# Reading a minibinder interface on an ArsR regulator

How can a small helical protein grip a surface that mixes charged side chains, nonpolar patches and exposed loop backbone? Every polar group it buries gives up water and needs a new partner. Here that surface belongs to an ArsR family transcriptional regulator. All structures and binding effects below are model predictions, and experiments might disagree.

Target: MASDRLSETFSALADPTRRAILARLTHGETSVSELAEPFDMSLPAISKHLKVLERAGLIARGRSAQWRPCRLEASALKDANEWMGQYRKFWEQEFERLDAGSREPQATEKKRGPTKSK

Starting binder: GMSLEEILKKMIEGEAEEYKDELIEYAKENGIDTVVYYLDEFALKEVYKKGPKLALELYDVTDELEDAESEEEIEKAFEKLVKLFEKVAAQ

The predicted pose of the binder on its target:
């Protein structure tokens, strides 16, 4: 499978600081300076994390007249959640018939109309 | 040395040409993206106070910095930044 948006999302999420940044942004957009404050990080330090998140499409920067808000972009998270969700049935054991080796095509229900050879 | 916030303050206050090389060196050591974040966080408000049209020019410069693919494009964008800050200081 080709490298893709999903891989970028999981790579960006593989860092506890970046996950904490995303969690903060669920409470609303904010400036990068305000975002850095709870993490006790300098702007150079947090900017590296923000660039990774931005390249993965997990955050975006807006444009206001006097500042650029940093905000959460949910679509990449939604895609990752959906990908993981396909495995939920596996550990919930509600999928009784996931047996890739025994897939039998539905037996052909022969409901062909009358056949008349002429 | 001098923080990027201090460099930008000096440049906005009328010393843009004097601190241009320090800003460029900072960008080489810390990345263009870091400089853009500082421009957004510290310079944009001050530039807007001098004129909303000047803030639009700052966005043009930060777009050029983010899009730059060569040293020539980076240097050209920083030259535009210096000229913008000179306009800001002259307000």
């Amino acid at each position: 499978m080709a490298s893709d948006r999903l891989s970028e999302t999981f790579s960006a999420l593989a860092d506890p600081t970046r996950r904490a940044i995303l969690a903060r942004l669920t409470h609303g957009e904010t400036s990068v300076s305000e975002l850095a404050e709870p993490f006790d990080m300098s702007l150079p330090a947090i900017s590296k994390h923000l660039k990774v998140l931005e390249r993965a499409g997990l955050i975006a920067r807006g444009r206001s007249a006097q500042w650029r808000p940093c905000r959460l972009e949910a679509s990449a998270l939604k895609d990752a959640n959906e990908w993981m969700g396909q495995y939920r049935k596996f550990w919930e054991q509600e999928f009784e018939r996931l047996d890739a080796g025994s897939r039998e095509p539905q037996a052909t229900e022969k409901k062909r109309g009358p056949t008349k050879s002429k | 040395g001098m923080s990027l916030e201090e460099i930008l303050k000096k440049m906005i206050e009328g010393e843009a040409e004097e601190y241009k090389d320090e800003l460029i060196e900072y960008a080489k050591e810390n990345g263009i993206d870091t400089v853009v974040y500082y421009l957004d966080e510290f310079a944009l408000k001050e530039v807007y106070k001098k004129g909303p049209k000047l803030a639009l020019e700052l966005y043009d410069v930060t777009d050029e910095l983010e899009d730059a693919e060569s040293e020539e494009e980076i240097e050209k964008a920083f030259e535009k930044l210096v000229k913008l800050f000179e306009k800001v200081a002259a307000q």

Each variant changes the current lead, the best binder so far, and is compared with it.

## Helices 3 and 4 across the site

Q: Binder E66, on helix 4, forms a salt bridge with target R61. Does E66F damage predicted binding?

A: It doesn't; predicted binding improves, and this variant becomes the current lead. F66 lies against target K51, E54 and R55, with a backbone hydrogen bond to R55. The ring probably suits the hydrocarbon stems of these charged residues.

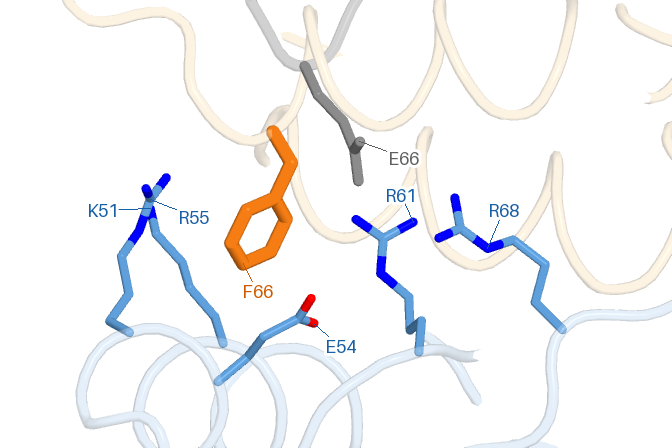
E66F near target K51, E54, R55 and R61, with the old side chain gray, the new one orange and target residues blue. Dashes in these pictures mark polar contacts in a single prediction; some don't hold up in repeat predictions, and the text doesn't count them.

Q: Binder E41, on helix 3, hydrogen-bonds to target V32 and S33, while F66 covers target K51, E54 and R55. How would binding shift with E41K and F66R?

A: It is predicted to weaken sharply, and no reliable pose emerges. Extra positive charge may be unwelcome on this basic surface.

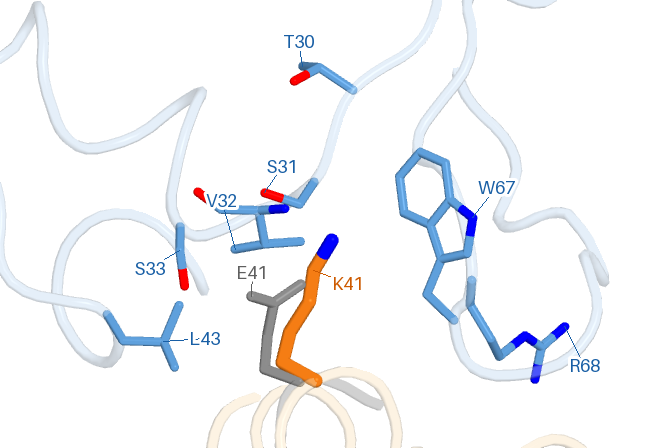
E41K, overlaid on the earlier pose, near target S31, V32 and S33.

Q: Binder D40 pairs with target R61 and touches R68; binder L56 grazes target R63. True or false: D40S with L56E weakens predicted binding.

A: True, predicted binding is weaker. The pose is uncertain, so losing the D40 salt bridge is only a possible cause.

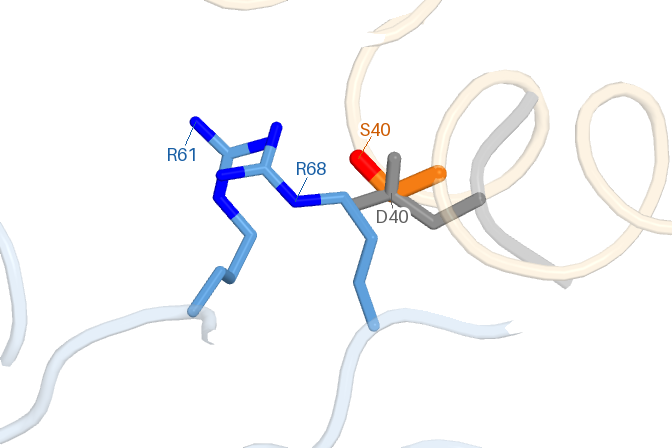
D40S, overlaid on the earlier pose, near target R61 and R68.

Q: Binder D67 only brushes target R55. Does the binder attach better after D67L?

A: No, it is predicted to attach less well. L67 finds no lasting partner. The contacts explain little, though longer-range attraction to R55 may be lost.

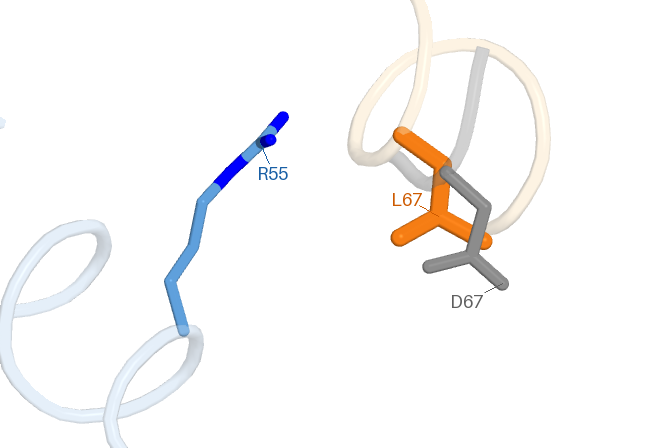
D67L near target R55.

Q: Binder L44 rests on target Q66 and W67, and binder D63 forms salt bridges with target R61, R63 and R68. What is the outcome of L44Y with D63P?

A: A large reduction in predicted binding, with no dependable pose. Proline removes the charge and may distort helix 4, while tyrosine may crowd the target loop.

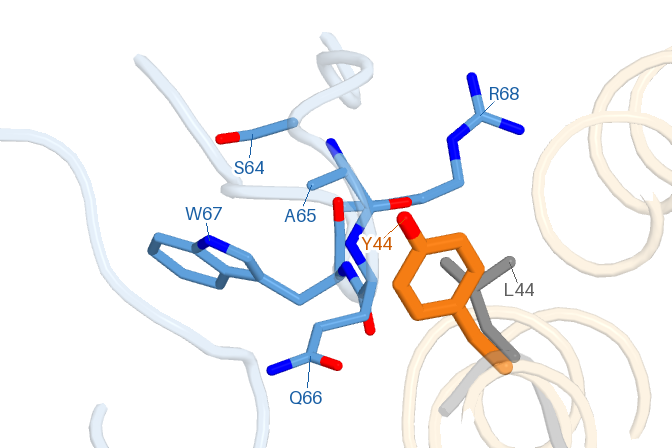
L44Y, overlaid on the earlier pose, near target Q66 and W67.

Q: Binder A55 skims target A65, and binder D63 pairs with target R61, R63 and R68. Determine whether binding rises after A55M with D63R.

A: No, predicted binding falls steeply, and the binder cannot be placed reliably. Repulsion between arginines is plausible, although methionine may contribute.

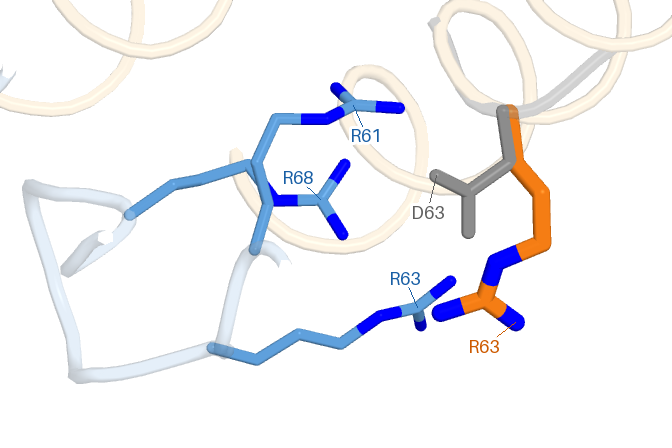
D63R, overlaid on the earlier pose, near target R61, R63 and R68.

## Along helix 3

Q: Binder D33 forms a salt bridge with target K51, and binder L44 lies against target Q66 and W67. Assess whether D33H with L44G damages binding.

A: It doesn't; predicted binding improves greatly, and both changes enter the current lead. H33 meets target S47, K48 and K51 and hydrogen-bonds to the K48 backbone, while G44 hardly reaches the target loop. Binder N30 gains contact with target P44. Histidine may fit better, or removing leucine may let the helix settle; this pair cannot tell us which.

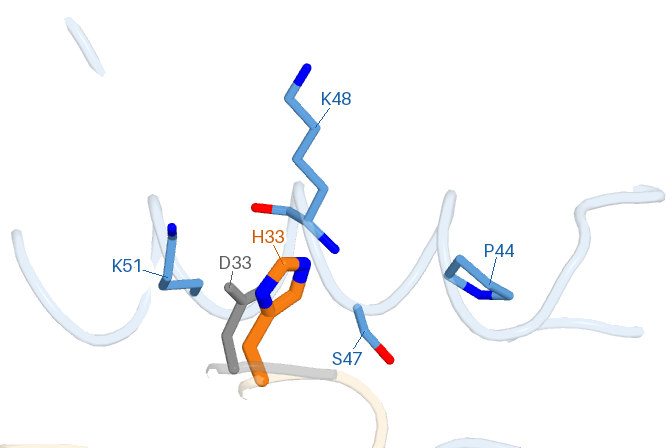
D33H near target S47, K48 and K51.

Q: Binder E41 hydrogen-bonds to the side chain and backbone of target S33, and binder Y48 covers target A65 and Q66. How would E41A with Y48G shift binding?

A: It is expected to weaken. A41 loses steady contact and G48 just grazes target A65, so lost hydrogen bonds, lost packing or both are likely responsible.

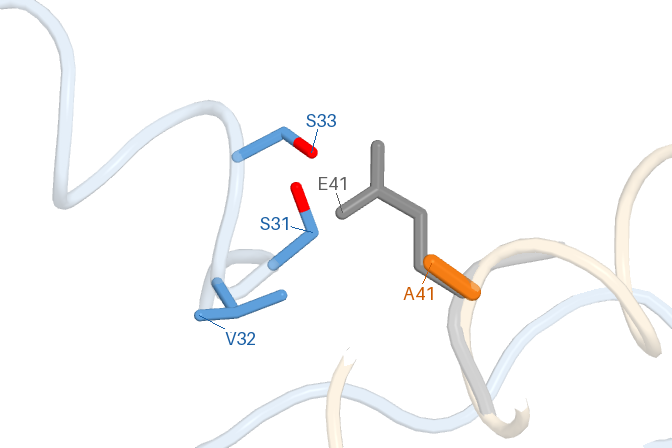
E41A near target S31, V32 and S33.

Q: Binder E41 holds target S33, and binder F66 rests on target K51, E54 and R55. True or false: E41R with F66I gives weaker predicted binding.

A: True, the prediction is far weaker, with no trustworthy pose. Arginine cannot replace glutamate as a hydrogen-bond acceptor, and isoleucine lacks the broad ring; either could matter.

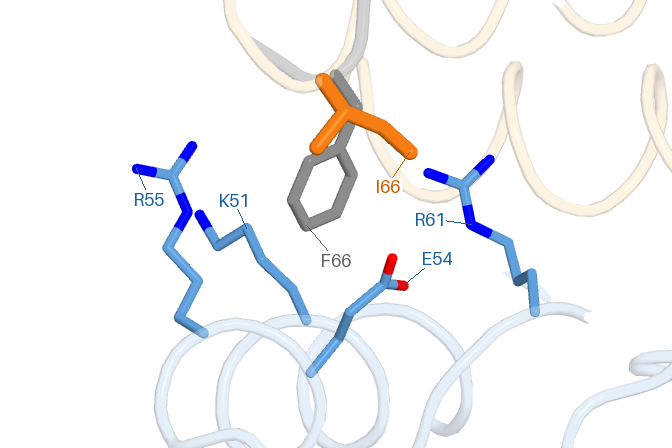
F66I, overlaid on the earlier pose, near target K51, E54 and R55.

## The target's arginines and adjoining loop

Q: Binder D40 pairs with target R61 and R68, while binder F66 spans target K51, E54 and R55. Would the binder attach better with D40Y and F66L?

A: No, modelled attachment is much poorer. Y40 touches both arginines without salt bridges, and L66 scarcely reaches target E54. Lost charge pairing and reduced packing are both plausible causes.

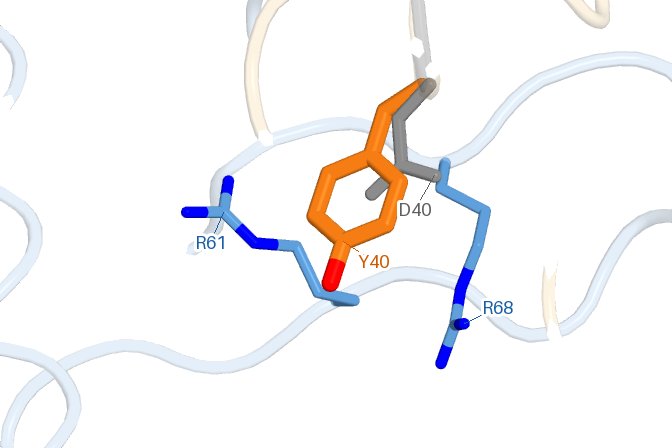
D40Y near target R61 and R68.

Q: Binder D40 and D63 both form salt bridges with target R61 and R68. What comes of D40N with D63L?

A: A large drop in predicted binding, leaving the pose unresolved. Both replacements keep roughly the same size, suggesting that charge matters here.

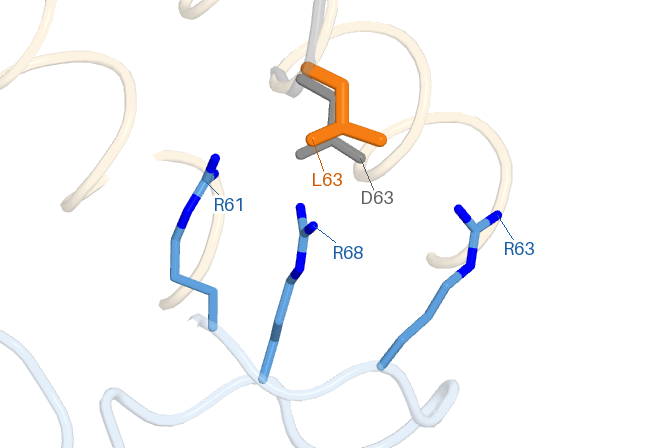
D63L, overlaid on the earlier pose, near target R61, R63 and R68.

Q: Binder G44 brushes target A65 and Q66; binder Y59 contacts target A65 and R68 and hydrogen-bonds to the A65 backbone. Does binding rise after G44A with Y59M?

A: No, computed binding falls sharply. Both new residues touch target W67, and M59 keeps contact with R68, but the A65 hydrogen bond disappears, as does binder D40's salt bridge to target R68. Losing tyrosine's hydroxyl may be costly, though alanine's effect is not isolated.

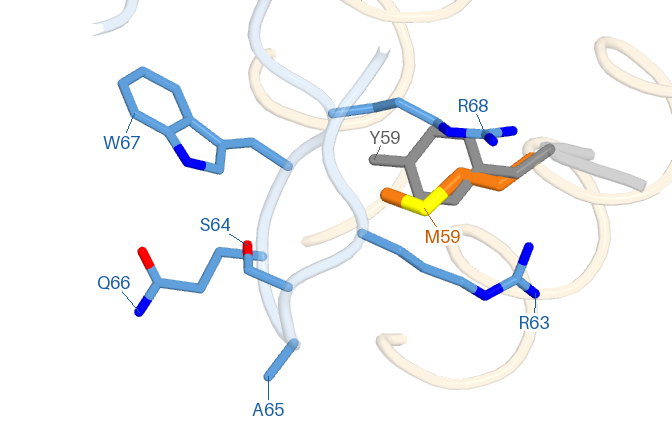
Y59M near target A65, W67 and R68.

## The rim and the scaffold

Q: Binder T34 sits against target L43 and P44, and binder L56 against target A65. Assess whether T34I with L56E damages binding.

A: It does; predicted binding suffers. E56 gains a salt bridge with target R63, but I34 retains only target P44, which binder N30 no longer touches. The bulkier isoleucine may unsettle this edge.

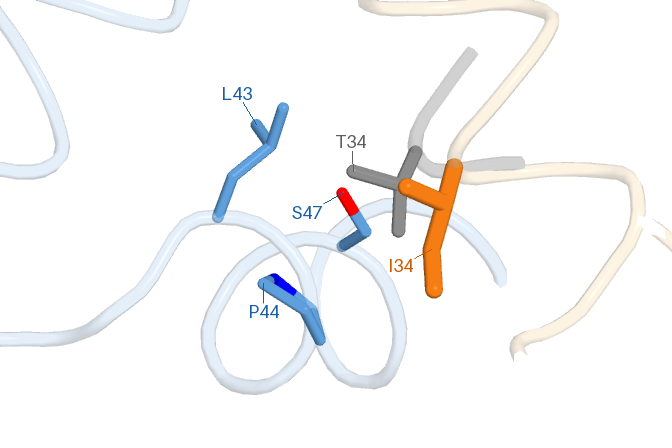
T34I near target L43, P44 and S47.

Q: Binder I12, on helix 1, has no lasting target contact. How would I12A shift binding?

A: Predicted binding hardly shifts, and the change is not kept. A12 also lies away from the target, which probably explains this.

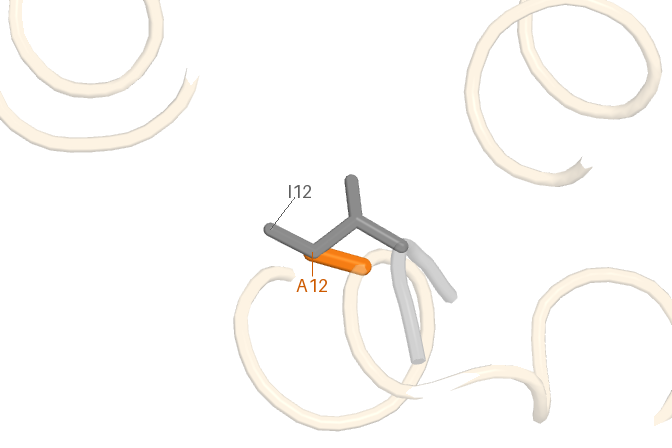
I12A, with no target residue near enough to draw.

Q: Binder K53 has no steady target partner, and binder L56 touches target A65. True or false: K53E with L56E weakens predicted binding.

A: False, predicted binding strengthens, and this variant becomes the current lead. E56 pairs with target R63, while E53 stays out of contact but may improve overall charge complementarity. L56E also appears in two poorer variants, so its companion change seems to matter.

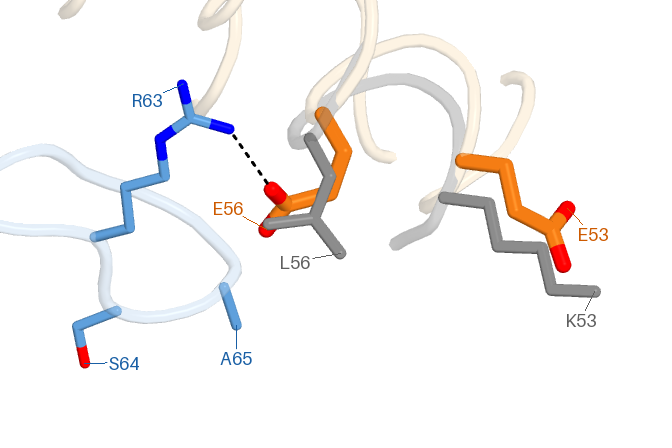
L56E and K53E, with target R63, S64 and A65.

Q: Binder N30, on helix 2, leans on target P44. Does the binder attach better after N30A?

A: No, modelled attachment is about as before, and N30 stays. A30 still touches target P44, suggesting that the amide is dispensable.

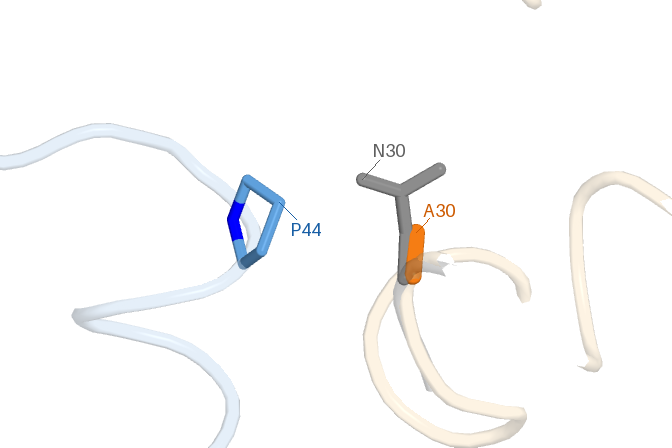
N30A near target P44.

## Helix 4 against the target

Q: Binder F66 now contacts target K51, E54, R55 and R61. What is the outcome of F66E?

A: A large reduction in predicted binding. E66 puts negative charge beside target E54, and binder Y37 loses hydrogen bonds to the backbone of target L50 and K51. Repulsion probably compounds the lost packing.

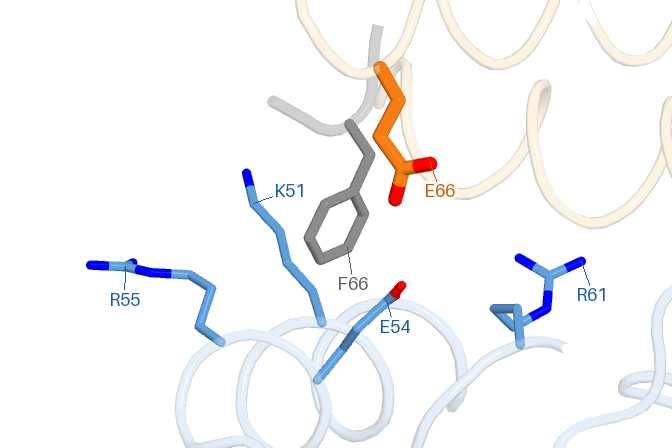
F66E near target K51, E54, R55 and R61.

Q: Binder E56 pairs with target R63, and binder F66 covers target K51, E54, R55 and R61. Determine whether binding rises after E56Q with F66I.

A: No, predicted binding falls. Q56 trades the salt bridge for hydrogen bonds to target R63 and S64, while I66 merely brushes target E54 and R61. Either change could account for the decline.

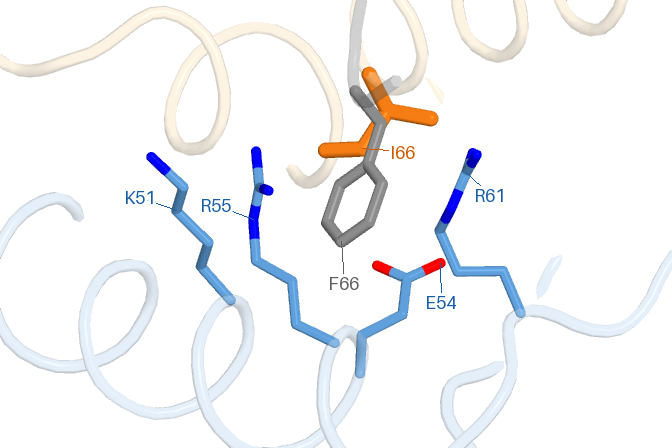
F66I near target K51, E54, R55 and R61.

## The whole interface

The best design overall carries D33H, L44G, K53E, L56E and E66F, and is predicted to bind far better than the start.

Final binder: GMSLEEILKKMIEGEAEEYKDELIEYAKENGIHTVVYYLDEFAGKEVYKKGPELAEELYDVTDELFDAESEEEIEKAFEKLVKLFEKVAAQ

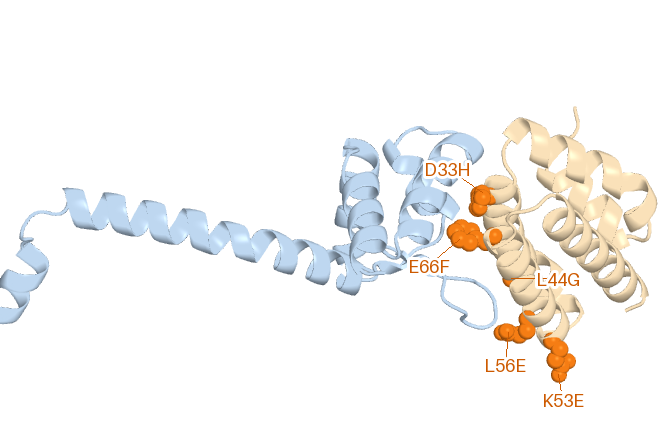
The final complex, with the target pale blue, the binder pale orange and side chains that differ from the start as orange spheres.

The predictions favor acidic binder residues facing target R61, R63 and R68: D40 and D63 centrally, with E56 and D60 alongside. They favor phenylalanine at binder position 66, across the stems of target K51, E54 and R55. Binder E41 supplies a hydrogen-bond acceptor for target S33, and binder Y59 a ring and hydroxyl for the target loop. Binder Y37 and Y38 also line the interface, though neither is varied.

Binder H33 and G44 are favored as a pair, as are E53 and E56, while positions 12 and 30 tolerate alanine. The predictions argue against glutamate at 66 and leucine at 67. With less certainty, because the changes come in pairs, they also discourage aliphatic replacements for F66, removing the charge at 40 or 63, and placing positive charge at 41, 63 or 66.